# Mutating a nanobody against a Sphingobium DUF6894 protein

The target is a DUF6894 domain-containing protein from an unclassified Sphingobium.

Target sequence: MARYYFHVRDRSGISLDPEGVLLPDFAAARDYAIAGARSLICEEISRGVLDLGGSIQIADEHGQTIFILSFDEAVSHPED

Starting nanobody, numbered sequentially along the chain: QVQLVETGGGLVQAGGSLRLSCVASGGTSSIQVMGWFRQAPGKERDFVAGILWINDNTYYQDSVKGRFTISRDNAKNTVYLQMNSLKPEDTAVYYCKANVPRRSGGTYFYGVWGRGTLVTVSS

Folding the sequences together gives this model.
């Protein structure tokens, strides 16, 4: 179990995650980021805007970015 | 817009059981993680248990494993914490949290907290 931070980058810049989320492992952090990206994309579509150039940066508790999930990866990968 | 209301706290003797409920309302379709935290007097808010919305995977702080169980109902807008074999050190205000990664006006929502419910375990 560790705390992961989910910083969101889009056309407006970077929105930092000030709190983080406690999750059991990195696989759960990646799954959470995928679900979050899909939720953000759905919200943009509801407003008539779509920018798949955005990303979620997963950082550890030391501030190190350990993974970058692009928004298009979240919607174009229904299975492994 | 997500709002959380905890219920089920109270006074219970050591060795007893209690079930907490957290009802979510508002834009609940965006919830990705829900969990329980607790804060004892003079201490920081500590993680207790969590549940992933996508696959219902559950995870626990080591001190509560085997005693506490997090679950959710079929409506998927209520989360429970079943607390068994309660100890005086479990005395705390218990808070429900929902993580809702949402963008509004360029602002990202990270989490929503309930008001808390007091659990007192007497020896």
């Amino acid at each position: 179990m560790a705390r992961y931070y989910f910083h969101v980058r889009d056309r407006s810049g970077i929105s930092l995650d000030p709190e983080g989320v406690l999750l059991p492992d990195f696989a759960a952090a990646r799954d959470y980021a995928i679900a979050g990206a899909r939720s953000l994309i759905c919200e943009e579509i509801s407003r008539g805007v779509l920018d798949l150039g955005g990303s979620i940066q997963i950082a550890d508790e030391h501030g190190q970015t350990i993974f970058i999930l692009s928004f298009d990866e979240a919607v174009s990968h229904p299975e492994d | 817009q997500v709002q959380l209301v905890e219920t089920g706290g109270g006074l219970v003797q050591a060795g007893g059981s209690l079930r907490l409920s957290c009802v979510a309302s508002g834009g609940t379709s965006s919830i990705q993680v829900m969990g329980w935290f607790r804060q004892a007097p003079g201490k920081e808010r500590d993680f207790v248990a969590g549940i992933l919305w996508i696959n219902d995977n559950t995870y626990y702080q080591d001190s509560v494993k085997g005693r506490f169980t997090i679950s959710r109902d079929n409506a998927k807008n209520t989360v429970y914490l079943q607390m068994n074999s309660l100890k005086p050190e479990d005395t705390a205000v218990y808070y429900c949290k929902a993580n809702v990664p949402r963008r509004s006006g360029g602002t990202y929502f990270y989490g929503v907290w309930g008001r808390g419910t007091l659990v007192t375990v007497s020896s």

Nothing here has been measured: the structures and the effects of mutations are all computed predictions.

## 1. Mutant V33Y/N99Y

In the starting design, our first reference, V33 in CDR1 rests on target Y32, and N99 in CDR3 on target V21 and Y32. With V33Y/N99Y, the binder is predicted to bind less avidly. Both tyrosines touch target Y32, but the V21 contact goes, and binder Y59 loses target L22 and L23. The added bulk probably disturbs how the nanobody sits.

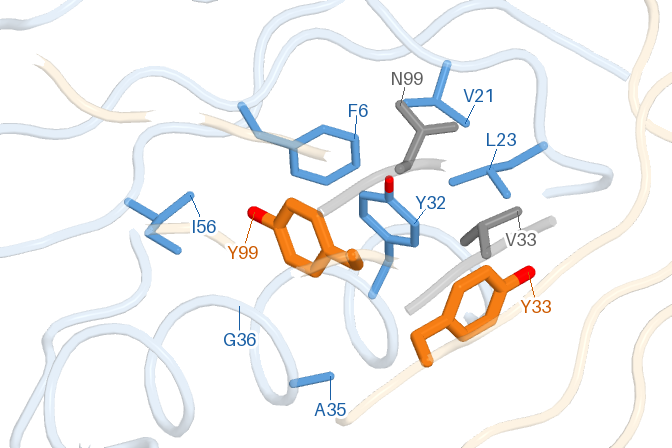
V33Y and N99Y near target V21, L23 and Y32, with old side chains gray, new ones orange and target residues blue. The close-ups each come from a single predicted structure, whose polar contacts are dashed; only those that persist from model to model count as bonds in the text.

## 2. Mutant S30H/R103D

S30 in CDR1 grazes target S39, while the backbone of R103 in CDR3 hydrogen-bonds to target E43. The prediction marks S30H/R103D as probably a much worse binder. No reliable pose emerges. An aspartate might be repelled by target E43, but the histidine could also be responsible.

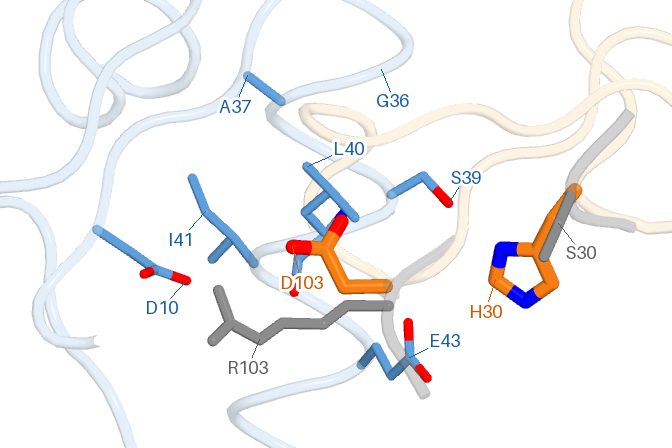
S30H and R103D overlaid on the reference pose, near target S39, L40 and E43.

## 3. Mutant Y59H/R103Y

Y59 in CDR2 lies across target M1, L22, L23 and P24 and hydrogen-bonds to the L22 backbone; binder R103 has its backbone bond to target E43. Should Y59H/R103Y be made, recognition is expected to deteriorate sharply. The complex is too uncertain to inspect, though histidine may cover that nonpolar patch poorly.

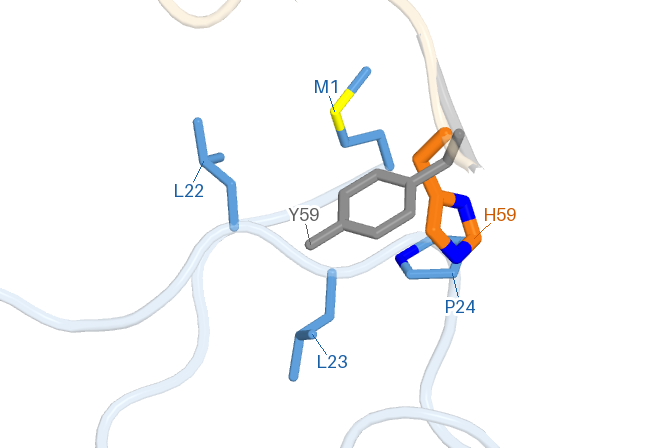
Y59H overlaid on the reference pose, beside target M1, L22, L23 and P24.

## 4. Mutant P101F/R103Y

Here R103Y, at the position bonded to target E43, is paired with a mutation of P101, which sits on target G36. The model says P101F/R103Y strengthens the interface, and it becomes the reference.

F101 reaches target F6, Y32, G36 and L40 and makes a backbone hydrogen bond to S39, while Y103 leans on target R47. Glycine leaves room on a helix face, and the phenyl ring plausibly fills it. Since R103Y is tolerated here, suspicion in mutant 3 falls on Y59H.

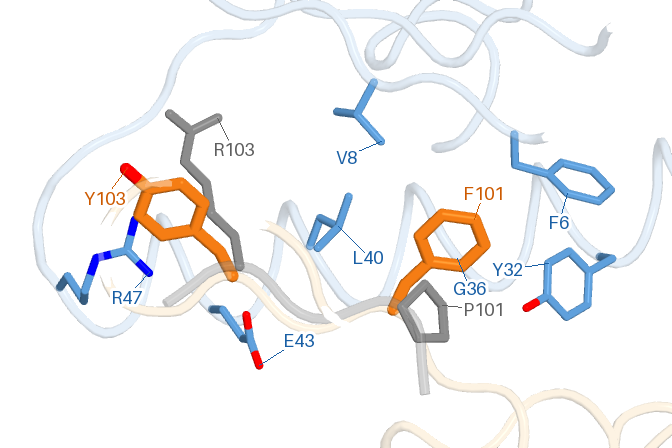
P101F and R103Y among target F6, Y32, G36, L40 and R47.

## 5. Mutant Y59N/G111R

Binder Y59 covers the patch around target L22, and G111 in CDR3 just brushes target E19. For Y59N/G111R, the result is a large loss of predicted affinity. The nanobody cannot be placed with confidence. Losing the ring could explain that, as could crowding where arginine replaces glycine.

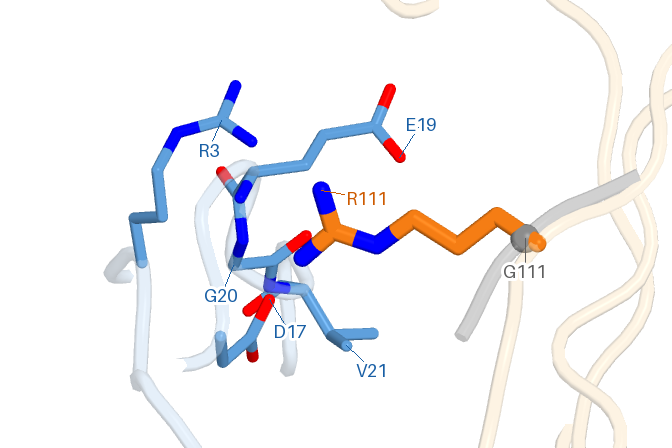
G111R overlaid on the reference pose, near target D17, E19 and V21.

## 6. Mutant Y103V/Y108N

In CDR3, Y103 touches target R47, and Y108 lies against target V8, S15 and L40, hydrogen-bonding to D10. The Y103V/Y108N variant is predicted to bind worse. V103 touches target E43 instead; N108 keeps target V8 and bonds to S15 but gives up D10 and L40. Binder F101 also loses its bond to target S39. The shorter side chains seem to lack reach.

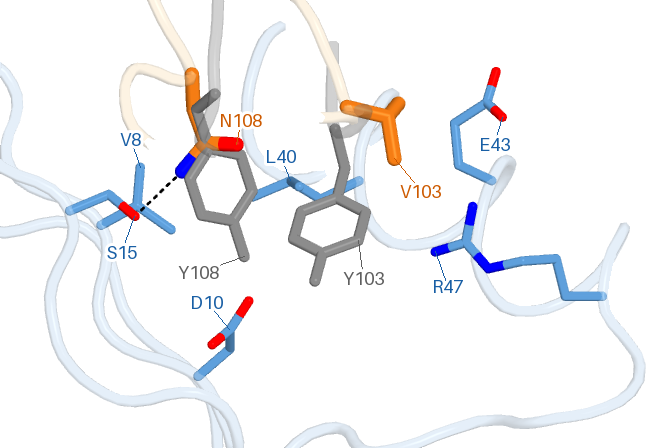
Y103V and Y108N with target V8, D10, S15, E43 and R47.

## 7. Mutant R102M/Y103W/Y108H

Binder R102 forms a salt bridge with target E43, Y103 meets target R47, and Y108 bonds to target D10. With R102M/Y103W/Y108H, the modelled binder may well hold on less avidly. W103 engages target L40, R47 and E43, and binder T107 gains a backbone bond to target S15. But M102 makes only glancing contact and H108 nothing lasting, so the lost polar interactions may outweigh the gains.

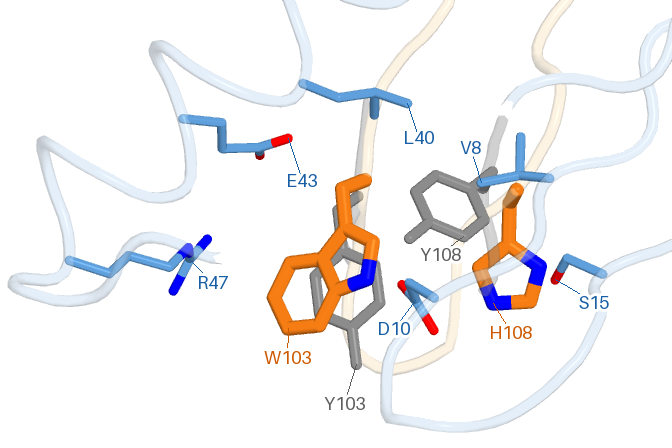
Y103W and Y108H with target D10, L40, E43 and R47.

## 8. Mutant Y59K/Y108W

Two binder tyrosines change: Y59 on the patch around target L22, and Y108 beside target V8 and D10. Y59K/Y108W is computed to be a far poorer binder. There is no trustworthy pose, but lysine would bring charge to a nonpolar surface, and tryptophan lacks the hydroxyl that presumably serves target D10.

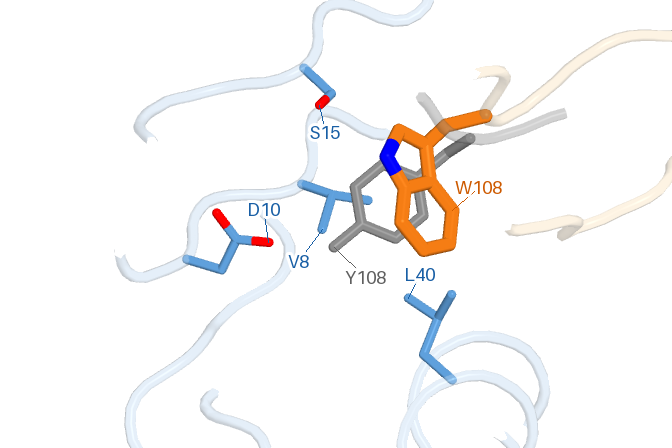
Y108W with target V8, D10, S15 and L40.

## 9. Mutant Y59T/G111M

Binder Y59 bonds to the target L22 backbone, while G111 hardly reaches target E19. Should Y59T/G111M be made, predicted recognition falls steeply. Again no convincing complex forms. As in mutant 5, I cannot separate the missing ring from the added bulk at binder position 111.

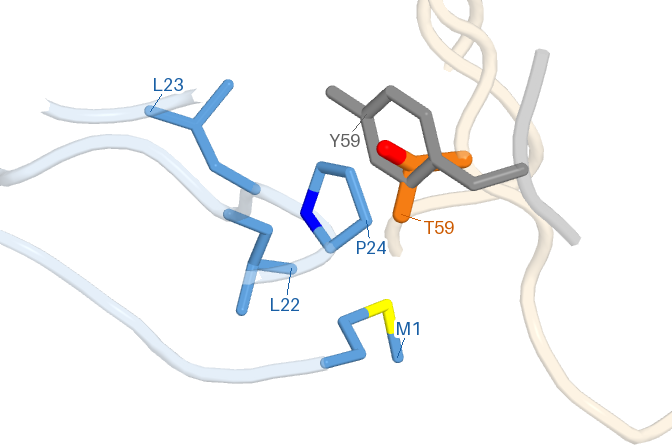
Y59T with target M1, L22, L23 and P24.

## 10. Mutant V33Q/F101I

Binder V33 touches target Y32, and F101 lies over target G36 among F6, Y32 and L40. According to the model, V33Q/F101I strengthens the interface, making this the new reference.

Q33 adds target V21, and I101 keeps the ring's packing partners and adds target I56, though the bond to S39 goes. Binder V100 gains a backbone bond to target Y32, and Y110 picks up target V8 and S15. Isoleucine may let CDR3 settle better, but glutamine could share the credit.

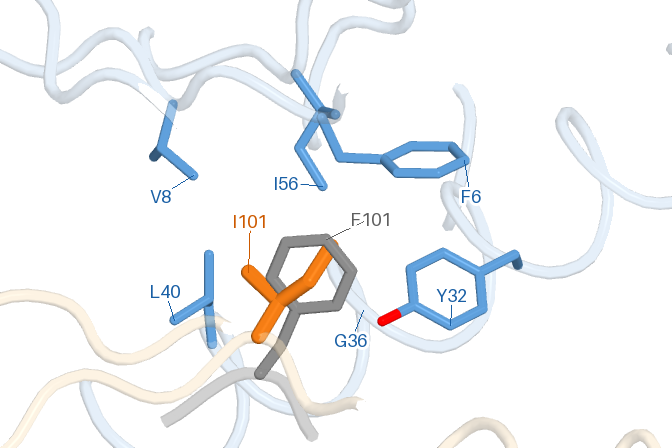
F101I among target F6, Y32, G36, L40 and I56.

## 11. Mutant S30K/L52G

Binder S30 skims target S39, and L52 in CDR2 rests on target A28. S30K/L52G brings a large drop in predicted affinity. Neither new residue holds a contact, and the nanobody shifts, pulling Q33 off target V21 and Y32 and framework F47 off target M1. The leucine may be a supporting prop, although both mutants that alter S30 fare badly.

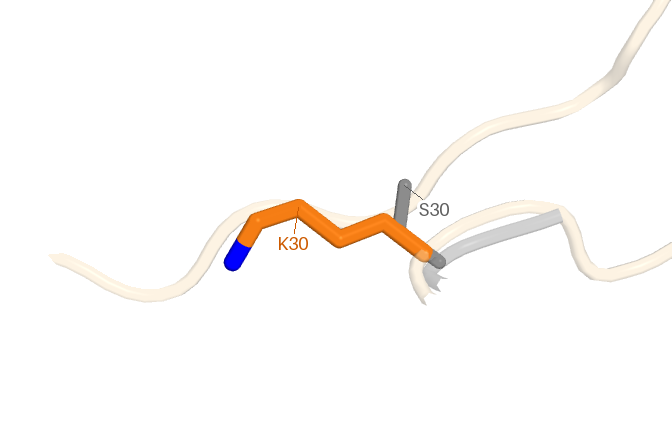
S30K, with the reference binder overlaid on the mutant's pose and no target residue near enough to draw.

## 12. Mutant Q33V/Y59F

Binder Q33 spans target V21 and Y32, and Y59 bonds to the target L22 backbone. The Q33V/Y59F variant probably binds worse, by prediction. V33 touches only target Y32; F59 retains target M1, L23 and P24 but loses L22 and the hydrogen bond. That suggests the hydroxyl matters, though the reversion to valine may also cost something.

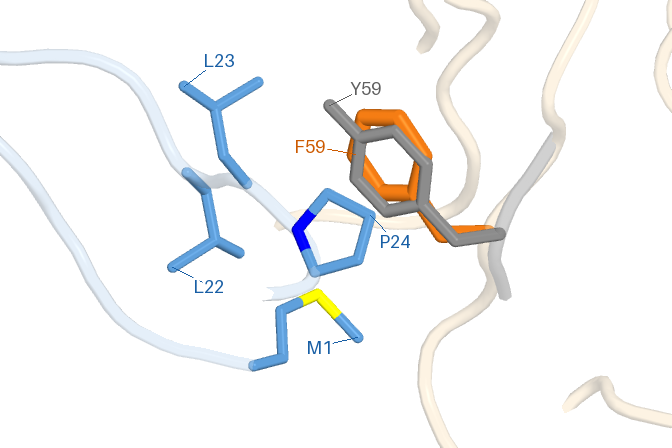
Y59F with target M1, L22, L23 and P24.

## 13. Mutant Q32D/Y108G

Binder Q32 in CDR1 lies along the target helix at Y32, A35 and G36; Y108 contacts target V8, D10, S15 and L40. With Q32D/Y108G, the binder is expected to bind far less avidly. The pose is unresolved. Glycine removes a well-engaged side chain and may loosen CDR3, while aspartate may be costly to bury against the helix.

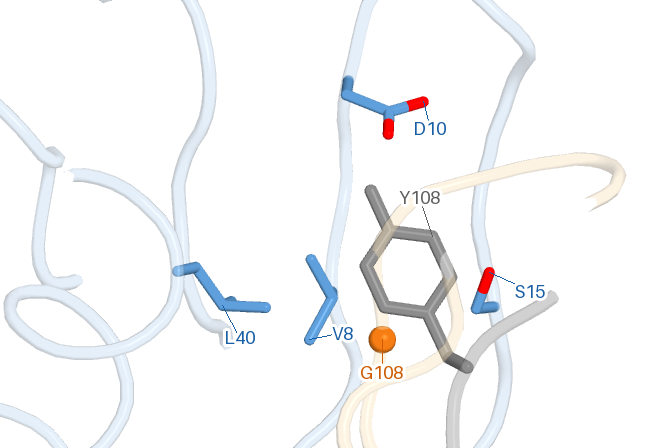
Y108G with target V8, D10, S15 and L40.

## 14. Mutant I54L/Y59W

In CDR2, I54 scarcely meets target A35, and Y59 covers the patch around target L22. The model rates I54L/Y59W as probably a worse binder. L54 now touches target D31, and W59 keeps all the tyrosine's contacts, hydrogen bond included. The contacts do not explain this result.

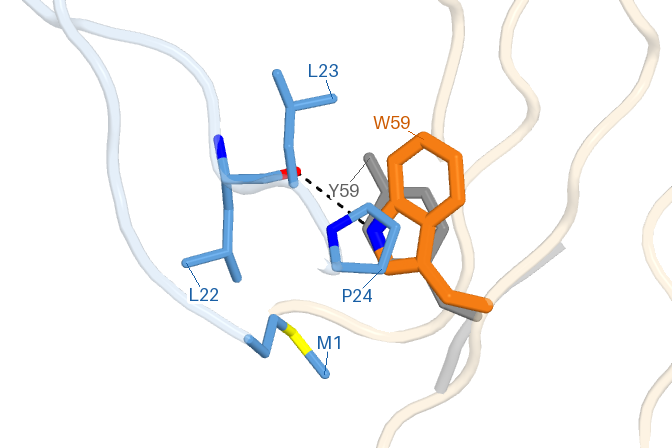
Y59W with target M1, L22, L23 and P24.

## 15. Mutant I54V/Y108R/Y110I

Binder I54 grazes target A35, Y108 hydrogen-bonds to target D10, and Y110 lies on target V8 and the S15–P18 loop, bonding to S15. Should I54V/Y108R/Y110I be made, recognition is predicted to improve, so this becomes the reference.

V54 settles on target A35, R108 keeps target V8 and forms a salt bridge with D10, and binder Y103 gains target S39 and L40. Against that, I110 has no stable contact, Q33 leaves target V21, and N99 and V100 lose their interactions with target Y32. The charge pair and repacking plausibly outweigh these losses, but no mutation is tested alone.

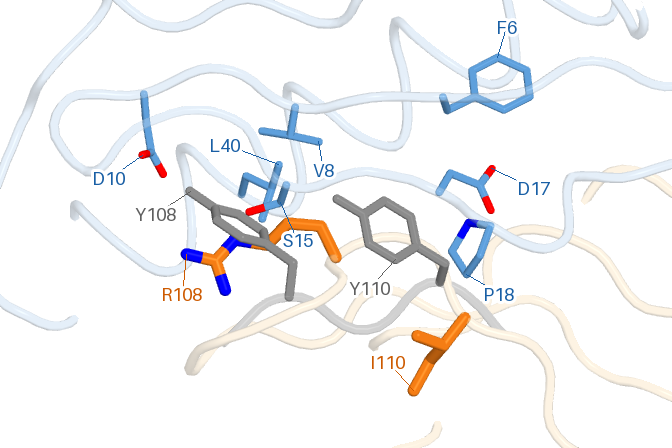
Y108R and Y110I with target V8, D10, S15, D17 and P18.

## 16. Mutant Y103L/R108N

Binder Y103 now hydrogen-bonds to target S39 and lies on L40 and E43, while R108 pairs with target D10. Y103L/R108N gives a large loss of predicted affinity. L103 contacts target L40, E43, E44 and R47, and N108 keeps target V8 and bonds to S15. These apparently cannot replace the links to target S39 and D10, and binder F109 also slips off target G36.

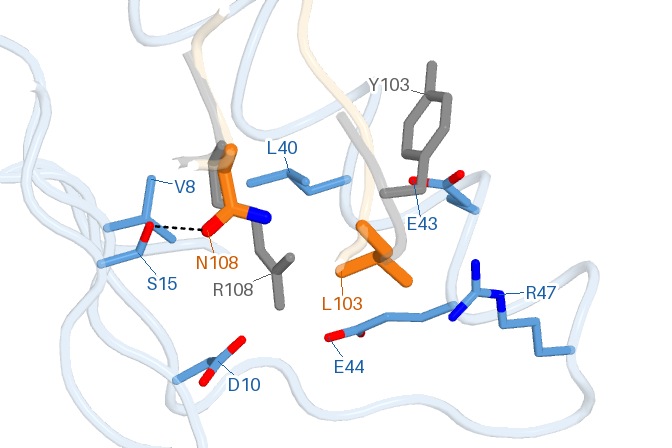
Y103L and R108N with target D10, S15, L40, E43 and R47.

## What this target wants from a binder

The best design is mutant 15, predicted to be far better than the start. It carries V33Q/I54V/P101I/R103Y/Y108R/Y110I.

Final sequence: QVQLVETGGGLVQAGGSLRLSCVASGGTSSIQQMGWFRQAPGKERDFVAGILWVNDNTYYQDSVKGRFTISRDNAKNTVYLQMNSLKPEDTAVYYCKANVIRYSGGTRFIGVWGRGTLVTVSS

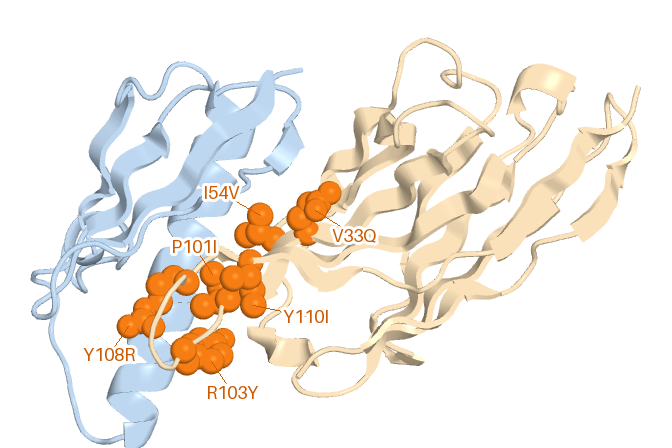
The final complex, with the target pale blue, the binder pale orange and side chains that differ from the start as orange spheres.

Mutations always come in groups here, so single-position preferences are inferences. In CDR3, the predictions favor hydrophobic side chains, I101 and F109, over target G36 and its nonpolar neighbors. They favor tyrosine at 103, along the target helix at S39 and L40, and a residue at 108 that reaches target D10, as tyrosine and arginine do. Binder K97 pairs with target E19, though it is never varied.

Outside CDR3, they favor Y59, which combines a ring on the patch around target L22 with a hydrogen bond to its backbone; every mutant replacing it fares worse. Binder F47 shares that patch, while Q32, Q33, L52 and V54 line the target helix from A28 to G36.

The predictions argue against small or charged replacements at binder position 59, short side chains at 108, and tyrosines at 33 and 99 together. They also counsel caution about removing the L52 side chain, enlarging S30 or G111, or putting aspartate at 32 or 103.